# Nanobody variants against a Chitinophagaceae restriction endonuclease

Target, a restriction endonuclease from Chitinophagaceae (possibly a single domain of it): MAVSDKIQLKHPAGKNAPKISVKTYELFKTAITQILTQTPLITYSDLADKVSEYIRDNRSDFFGSVEWFTVTVKQHLESEGIIETIIENGRKMHKLV

Starting nanobody, numbered sequentially along the chain: QVQLVESGGGSVQAGGSLRLSCAASGNTSSIDLMGWFRQAPGKEREGVAALNTGDGTPYYADSVKGRFTVSLDNAKNTVYLQMNSLKPEDTALYYCAAARFFYPGLALDDEYMRYWGQGTQVTVSA

Modelled complex:
Amino acid sequence: MAVSDKIQLKHPAGKNAPKISVKTYELFKTAITQILTQTPLITYSDLADKVSEYIRDNRSDFFGSVEWFTVTVKQHLESEGIIETIIENGRKMHKLV
Amino acid sequence: QVQLVESGGGSVQAGGSLRLSCAASGNTSSIDLMGWFRQAPGKEREGVAALNTGDGTPYYADSVKGRFTVSLDNAKNTVYLQMNSLKPEDTALYYCAAARFFYPGLALDDEYMRYWGQGTQVTVSA
């Protein structure tokens, strides 16, 4: 695969973020946004569980760390203004903008 | 499925020491990462120190390197934070947290943590 098949992710606080394949980025972006459409306000741990279910149901051939990609892609989407994080009852909750 | 209980917080003068404990119970075999976060009033919660529960490899925020030591007692499922040379800026509510998988770049990322304790207050007087 050519090096141009990768995307450099961002972190909303400007911290270091990974470079990952465009295919993996699109997979996790799709999963996260579909889940947030159906569950509009969610904790990270519930989001990660639902992404794992999505991957199991739709891409059982996927190999890799689902939780690592979930958090890193979610943080990127937050940096792009697609997801926002709010505090509810002392907990971080995530939603589509 | 995992419960975390912190203890050992208190008040101390600058230059002093405290040792925090975090006892884990429940399905602790599913936890590869345990660590400590803190939140001062009006500030965001930040990672302080964490370790890989499998091999004990520690990770520290730059602000505490050389002063704080994180360690694990596997027999008691307990993680410790030894805090030496305490400064007034170390004053915060300290939380124990845990996640299922260890990744060095996420060891101090509070959004990655799946389980949280209730917190123990540390106050350092000038």
């Amino acid at each position: 695969m050519a090096v141009s098949d990768k995307i450099q992710l961002k972190h909303p606080a400007g911290k270091n973020a990974p470079k990952i394949s465009v295919k993996t980025y699109e997979l996790f972006k799709t999963a996260i946004t579909q889940i947030l459409t159906q569950t509009p306000l969610i904790t990270y741990s519930d989001l990660a569980d639902k992404v794992s279910e999505y991957i199991r149901d739709n891409r059982s051939d996927f190999f890799g760390s689902v939780e690592w990609f979930t958090v890193t892609v979610k943080q990127h989407l937050e940096s792009e203004g697609i997801i926002e994080t709010i505090i509810e009852n002392g907990r971080k909750m995530h939603k589509l903008v | 499925q995992v419960q975390l209980v912190e203890s050992g917080g208190g008040s101390v003068q600058a230059g002093g020491s405290l040792r925090l404990s975090c006892a884990a119970s429940g399905n602790t075999s599913s936890i590869d990462l345990m660590g400590w976060f803190r939140q001062a009033p009006g500030k965001e919660r930040e990672g302080v120190a964490a370790l890989n529960t499998g091999d004990g490899t520690p990770y520290y925020a730059d602000s505490v390197k050389g002063r704080f030591t994180v360690s694990l007692d596997n027999a008691k499922n307990t993680v410790y934070l030894q805090m030496n040379s305490l400064k007034p800026e170390d004053t915060a509510l300290y939380y124990c947290a845990a996640a299922r998988f260890f990744y060095p770049g996420l060891a101090l990322d509070d959004e990655y943590m799946r389980y949280w304790g209730q917190g123990t207050q540390v106050t350092v007087s000038a």

All structures and changes in binding described here were computed, and none was checked by experiment.

## Variant 1: Y103T+D110Q+E111N

The calculation disfavored Y103T+D110Q+E111N relative to the starting nanobody, which served as the reference. These replacements removed an aromatic ring and two negative charges from the binder's CDR3. Neither sequence could be placed reliably on the target, so no contact explained the difference.

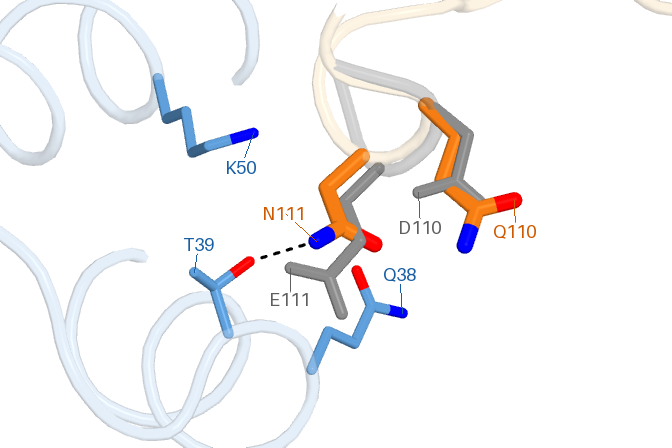
E111N and D110Q near target Q38, T39 and K50, with the old binder overlaid on the new pose, old side chains in gray, new ones in orange and target residues in blue. Here and below, any dashes link polar atoms that lie close in one sampled model; the text follows the consensus of the predictions, so the two can differ.

## Variant 2: F101Q

F101Q left predicted affinity about the same. The polar glutamine in CDR3 formed a hydrogen bond to target S65, but the original phenylalanine had no dependable placement for comparison. The bond brought no net advantage, and the reference kept F101.

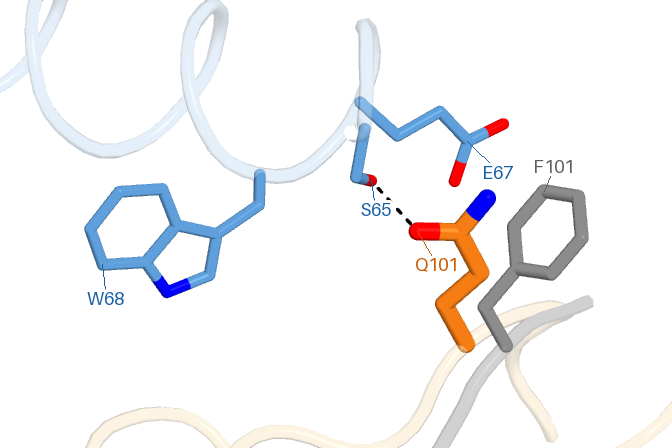
F101Q with target S65, E67 and W68.

## Variant 3: S30I+L106T+R114K

With S30I in CDR1 and L106T+R114K in CDR3, the nanobody was less likely to bind, by the model. Its position on the target remained uncertain, and the effects of the three replacements could not be separated.

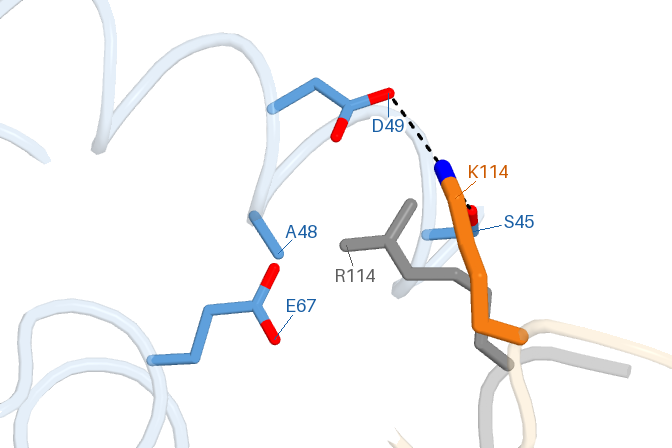
R114K with target S45, A48, D49 and E67.

## Variant 4: D109N

Predicted affinity fell with D109N. The replacement removed a CDR3 charge while preserving roughly the same side-chain shape. With no trustworthy complex for either residue, the cause was unclear.

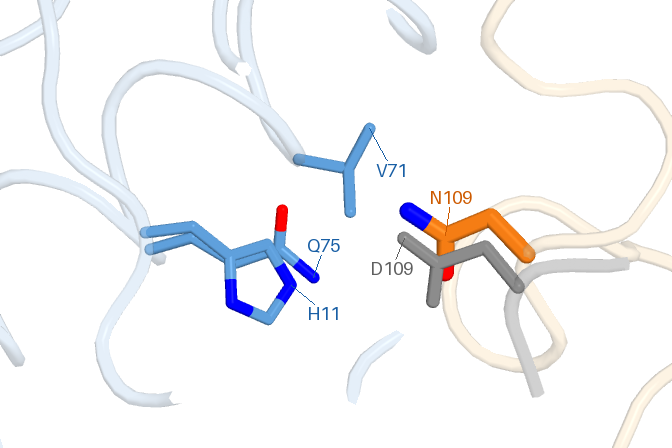
D109N with target H11, V71 and Q75.

## Variant 5: D110E

D110E weakened the modelled interaction. This CDR3 replacement kept the negative charge and moved it out by one methylene group. The binding geometry was still unresolved and offered no explanation.

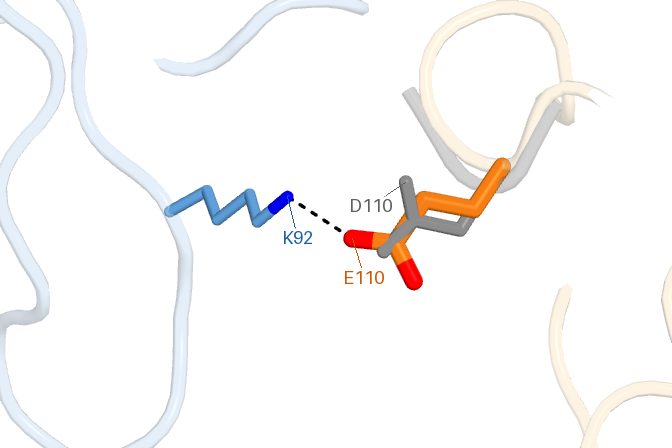
D110E with target K92.

## Variant 6: R100H

R100H was disfavored by the calculation. Histidine is shorter than arginine and mostly uncharged at neutral pH, so this CDR3 position may have needed reach or positive charge. No reliable contacts were available to test that inference.

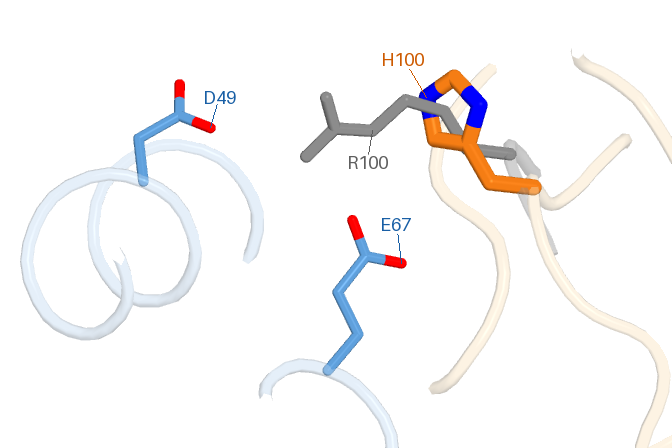
R100H with target D49 and E67.

## Variant 7: D109L+D110I+Y112F

For D109L+D110I+Y112F, predicted affinity dropped. CDR3 lost two carboxylates and a hydroxyl, but the more hydrophobic loop still had no well-defined place on the target. The loss could not be assigned to any one replacement.

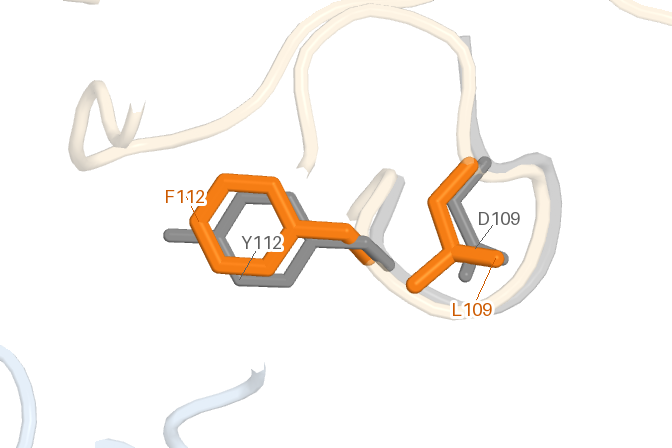
Y112F and D109L, with the old binder overlaid on the new pose and no target residue near enough to show.

## Variant 8: R114K

R114K alone made the nanobody less likely to bind, by the model. Lysine retained the charge, which suggested that arginine's longer reach or broader hydrogen-bonding group mattered here. Both complexes were too uncertain to confirm this.

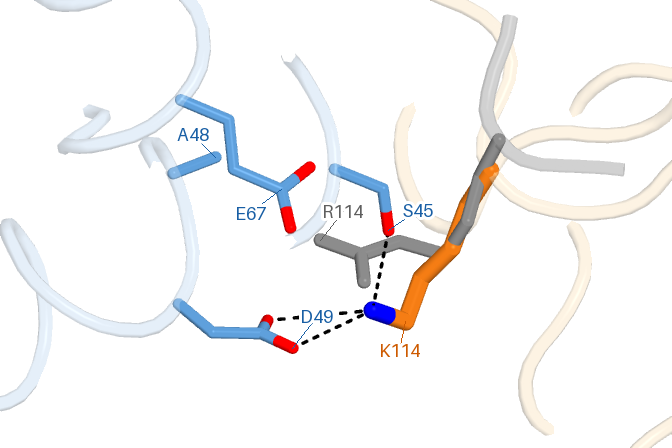
R114K with target S45, A48, D49 and E67.

## Variant 9: T53L+L106V+R114K

Combining T53L in CDR2 with L106V+R114K in CDR3 left the modelled interaction essentially unchanged. No convincing arrangement on the target emerged. Because R114K had been disfavored alone, one or both of the other replacements may have offset it. The starting nanobody remained the reference.

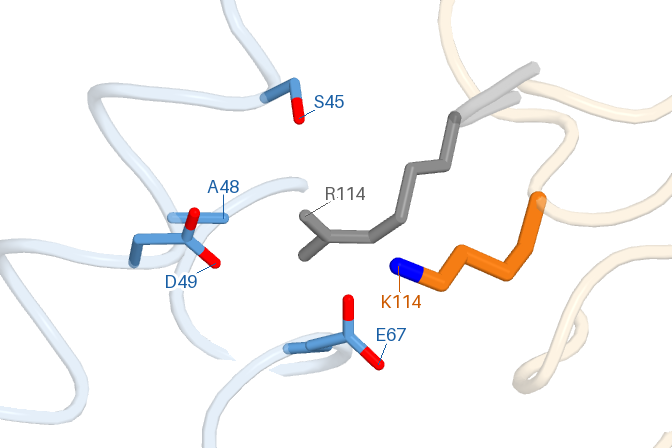
R114K alongside target S45, A48, D49 and E67.

## Variant 10: L106V

Predicted affinity rose sharply with L106V alone. The nanobody now took up a defined position, with its V106 resting against V71 on a target helix. Valine is shorter than leucine and branches closer to the backbone, so it may have let CDR3 settle while still presenting a nonpolar surface.

The result also suggested that L106V had supplied the compensation in variant 9. Threonine, similar in shape but polar, had been tried only alongside other replacements and could not be compared directly. L106V became the reference.

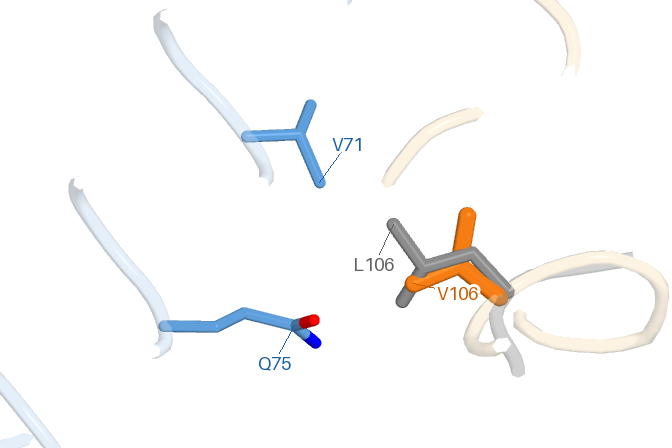
L106V with target V71 and Q75, the old binder overlaid on the new pose.

## Variant 11: Y112L

Y112L was strongly disfavored by the calculation. In the reference, Y112 of CDR3 lay against target Y44 and V71 and hydrogen-bonded to target K74 and Q75. With leucine, the complex was no longer reliably defined. Tyrosine probably suited this mixed surface because it combined a broad ring with a polar hydroxyl, neither of which leucine could offer. Y112 was retained.

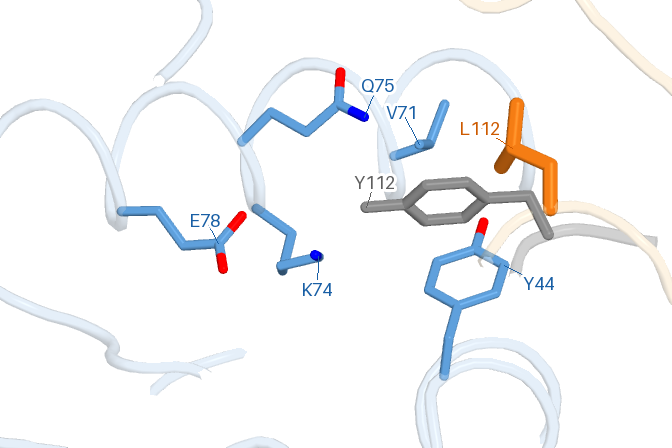
Y112L with target Y44, V71, K74, Q75 and E78.

## Variant 12: Y103M

The modelled interaction became weaker with Y103M. The CDR3 tyrosine had touched target H11, P18, V71 and T72 and hydrogen-bonded to the backbone of target N16. Methionine contacted only target W68 and V71.

Nearby, binder G105 lost its backbone hydrogen bond to target H11, and binder V106 lost contact with target V71, although binder Y112 gained packing against target K74. The rigid ring seemed better able than a flexible methionine to span the target's loop and helix and to hold its neighbors in place. The reference kept Y103.

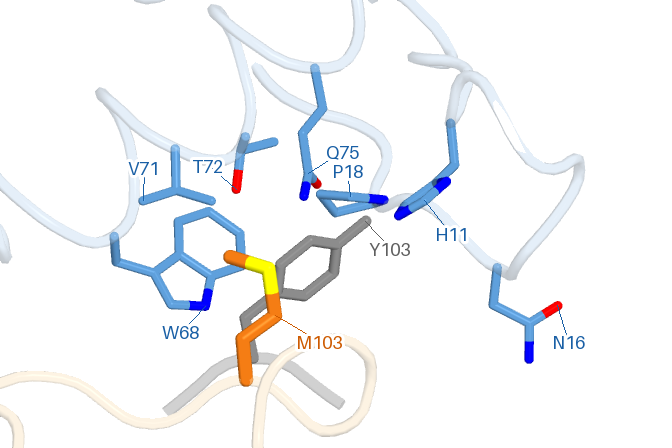
Y103M with target H11, N16, P18, W68, V71, T72 and Q75.

## Variant 13: G105L

G105L raised predicted affinity. The CDR3 glycine had reached target H11 through a backbone hydrogen bond, whereas leucine laid its side chain against H11 and K15 in the target's loop. The histidine ring and the aliphatic stem of lysine can both accommodate a hydrophobic partner.

Other contacts shifted as well. Binder E111 gained packing with target Y44 but lost its salt bridge to target K74, and binder Y112 gained packing with K74. Binder Y103 gave up its contact with target H11 and its hydrogen bond to target N16. The added nonpolar contact apparently outweighed the lost polar bonds, and L106V+G105L became the reference.

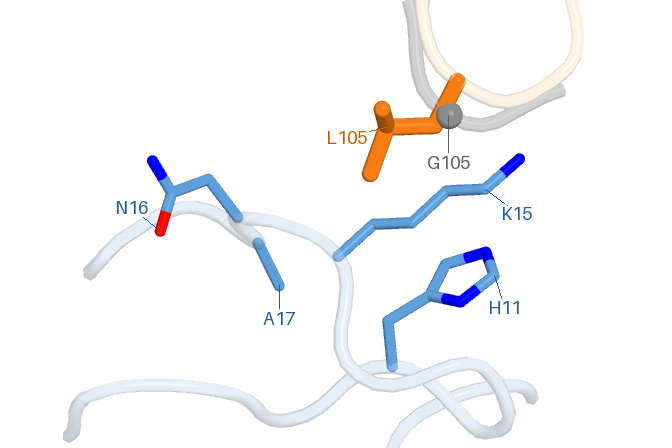
G105L with target H11, K15, N16 and A17.

## Variant 14: D32Y+L33T+P58T

The calculation favored D32Y+L33T in CDR1 together with P58T in CDR2. None of these positions touched the target consistently, before or after replacement, so direct contacts did not explain the gain. An indirect effect on loop shape was possible, but no single replacement could be credited. All three joined L106V+G105L in the reference.

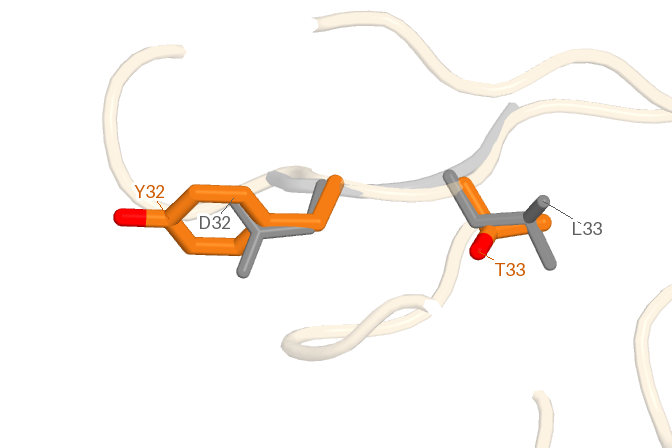
D32Y and L33T, with no target residue close enough to appear.

## Variant 15: R100L+Y103W+E111Y

Predicted affinity fell steeply with R100L+Y103W+E111Y in CDR3. In the reference, binder R100 formed salt bridges with target D49 and E67, and binder Y103 lay against target P18, W68, V71 and T72. Binder E111 contacted target Y44 and K92 and hydrogen-bonded to target H94. The variant could no longer be positioned with confidence.

Leucine could not pair with the acidic residues, a plausible cost that agreed with the earlier R100H result. The bulkier side chains at 103 and 111 may also have fitted poorly, but the three effects were inseparable. The reference was unchanged.

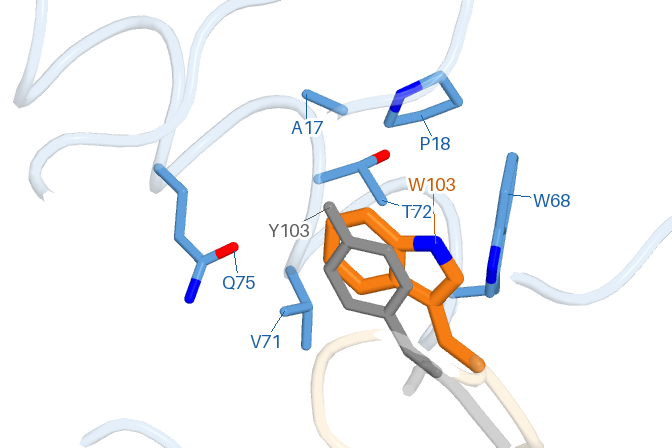
Y103W with target A17, P18, W68, V71, T72 and Q75.

## Variant 16: P104E+L105A+R114K

P104E+L105A+R114K in CDR3 made binding less likely, by the model. Neither proline nor glutamate at 104 held a persistent target contact. Alanine at 105 still touched target K15 and added a backbone hydrogen bond to it, but lacked leucine's contact with target H11. Binder R114 had formed salt bridges with target D49 and E67, while lysine kept the D49 bridge, lost E67 and hydrogen-bonded to target S45.

Elsewhere, binder R100 gained packing with target E67, binder F101 gained it with target Y44, and binder E111 regained its salt bridge to target K74. Contacts from binder Y103 to target W68 and from binder E111 to target Y44 disappeared. Reduced loop coverage and the missing E67 bridge fitted the earlier G105L and R114K results, though removing proline could also have contributed. None of the replacements was kept.

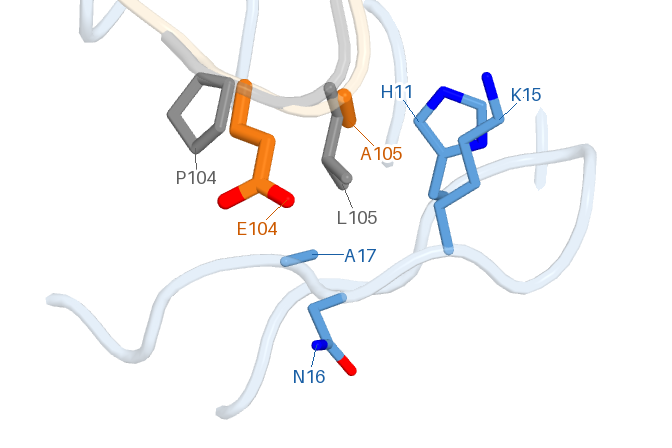
L105A and P104E with target H11, K15, N16 and A17.

## The resulting nanobody

The best design was variant 14, carrying D32Y+L33T+P58T+G105L+L106V. The calculation favored it strongly over the start, and its interface was predicted with confidence.

Final sequence: QVQLVESGGGSVQAGGSLRLSCAASGNTSSIYTMGWFRQAPGKEREGVAALNTGDGTTYYADSVKGRFTVSLDNAKNTVYLQMNSLKPEDTALYYCAAARFFYPLVALDDEYMRYWGQGTQVTVSA

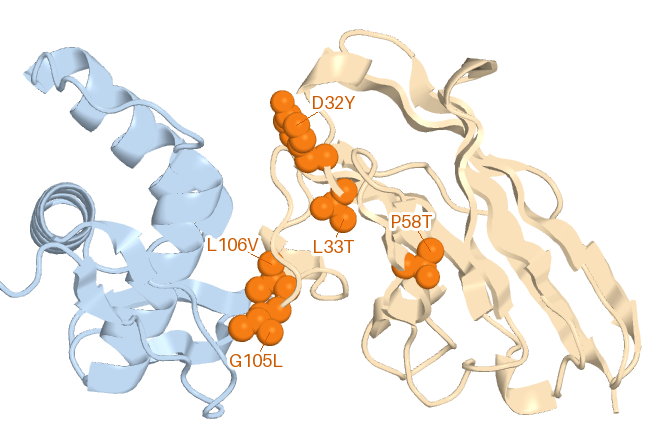
The whole final complex, with the target in pale blue, the binder in pale orange and side chains that differ from the start as orange spheres.

## What the predictions favored at this target

CDR3 carried the modelled interface. Against the helical surface around target W68 and V71, the predictions favored a compact valine at binder 106 and tyrosines at 103 and 112. Y103 extended to target P18 and T72, while Y112 lay against target Y44, V71 and K74 and hydrogen-bonded to K74. Binder F101 contacted target E67, W68 and V71, and the backbone of binder F102 hydrogen-bonded to W68. The need for a ring at 101 remained open, since glutamine was neutral in the starting background.

Around this center, the predictions favored leucine at binder 105 to cover target H11 and K15, and arginines at 100 and 114, each pairing with target D49 and E67. Binder E111 contacted target Y44 and K92 and hydrogen-bonded to target H94, but was never replaced alone. D32Y+L33T+P58T was favored only as a set.

The calculations argued against leucine at 106 or 112, methionine at 103, histidine at 100 and lysine at 114. D109N and D110E were also disfavored, without a structural explanation. Even conservative replacements shifted predicted affinity, suggesting that side-chain length and shape mattered here alongside charge and hydrophobicity.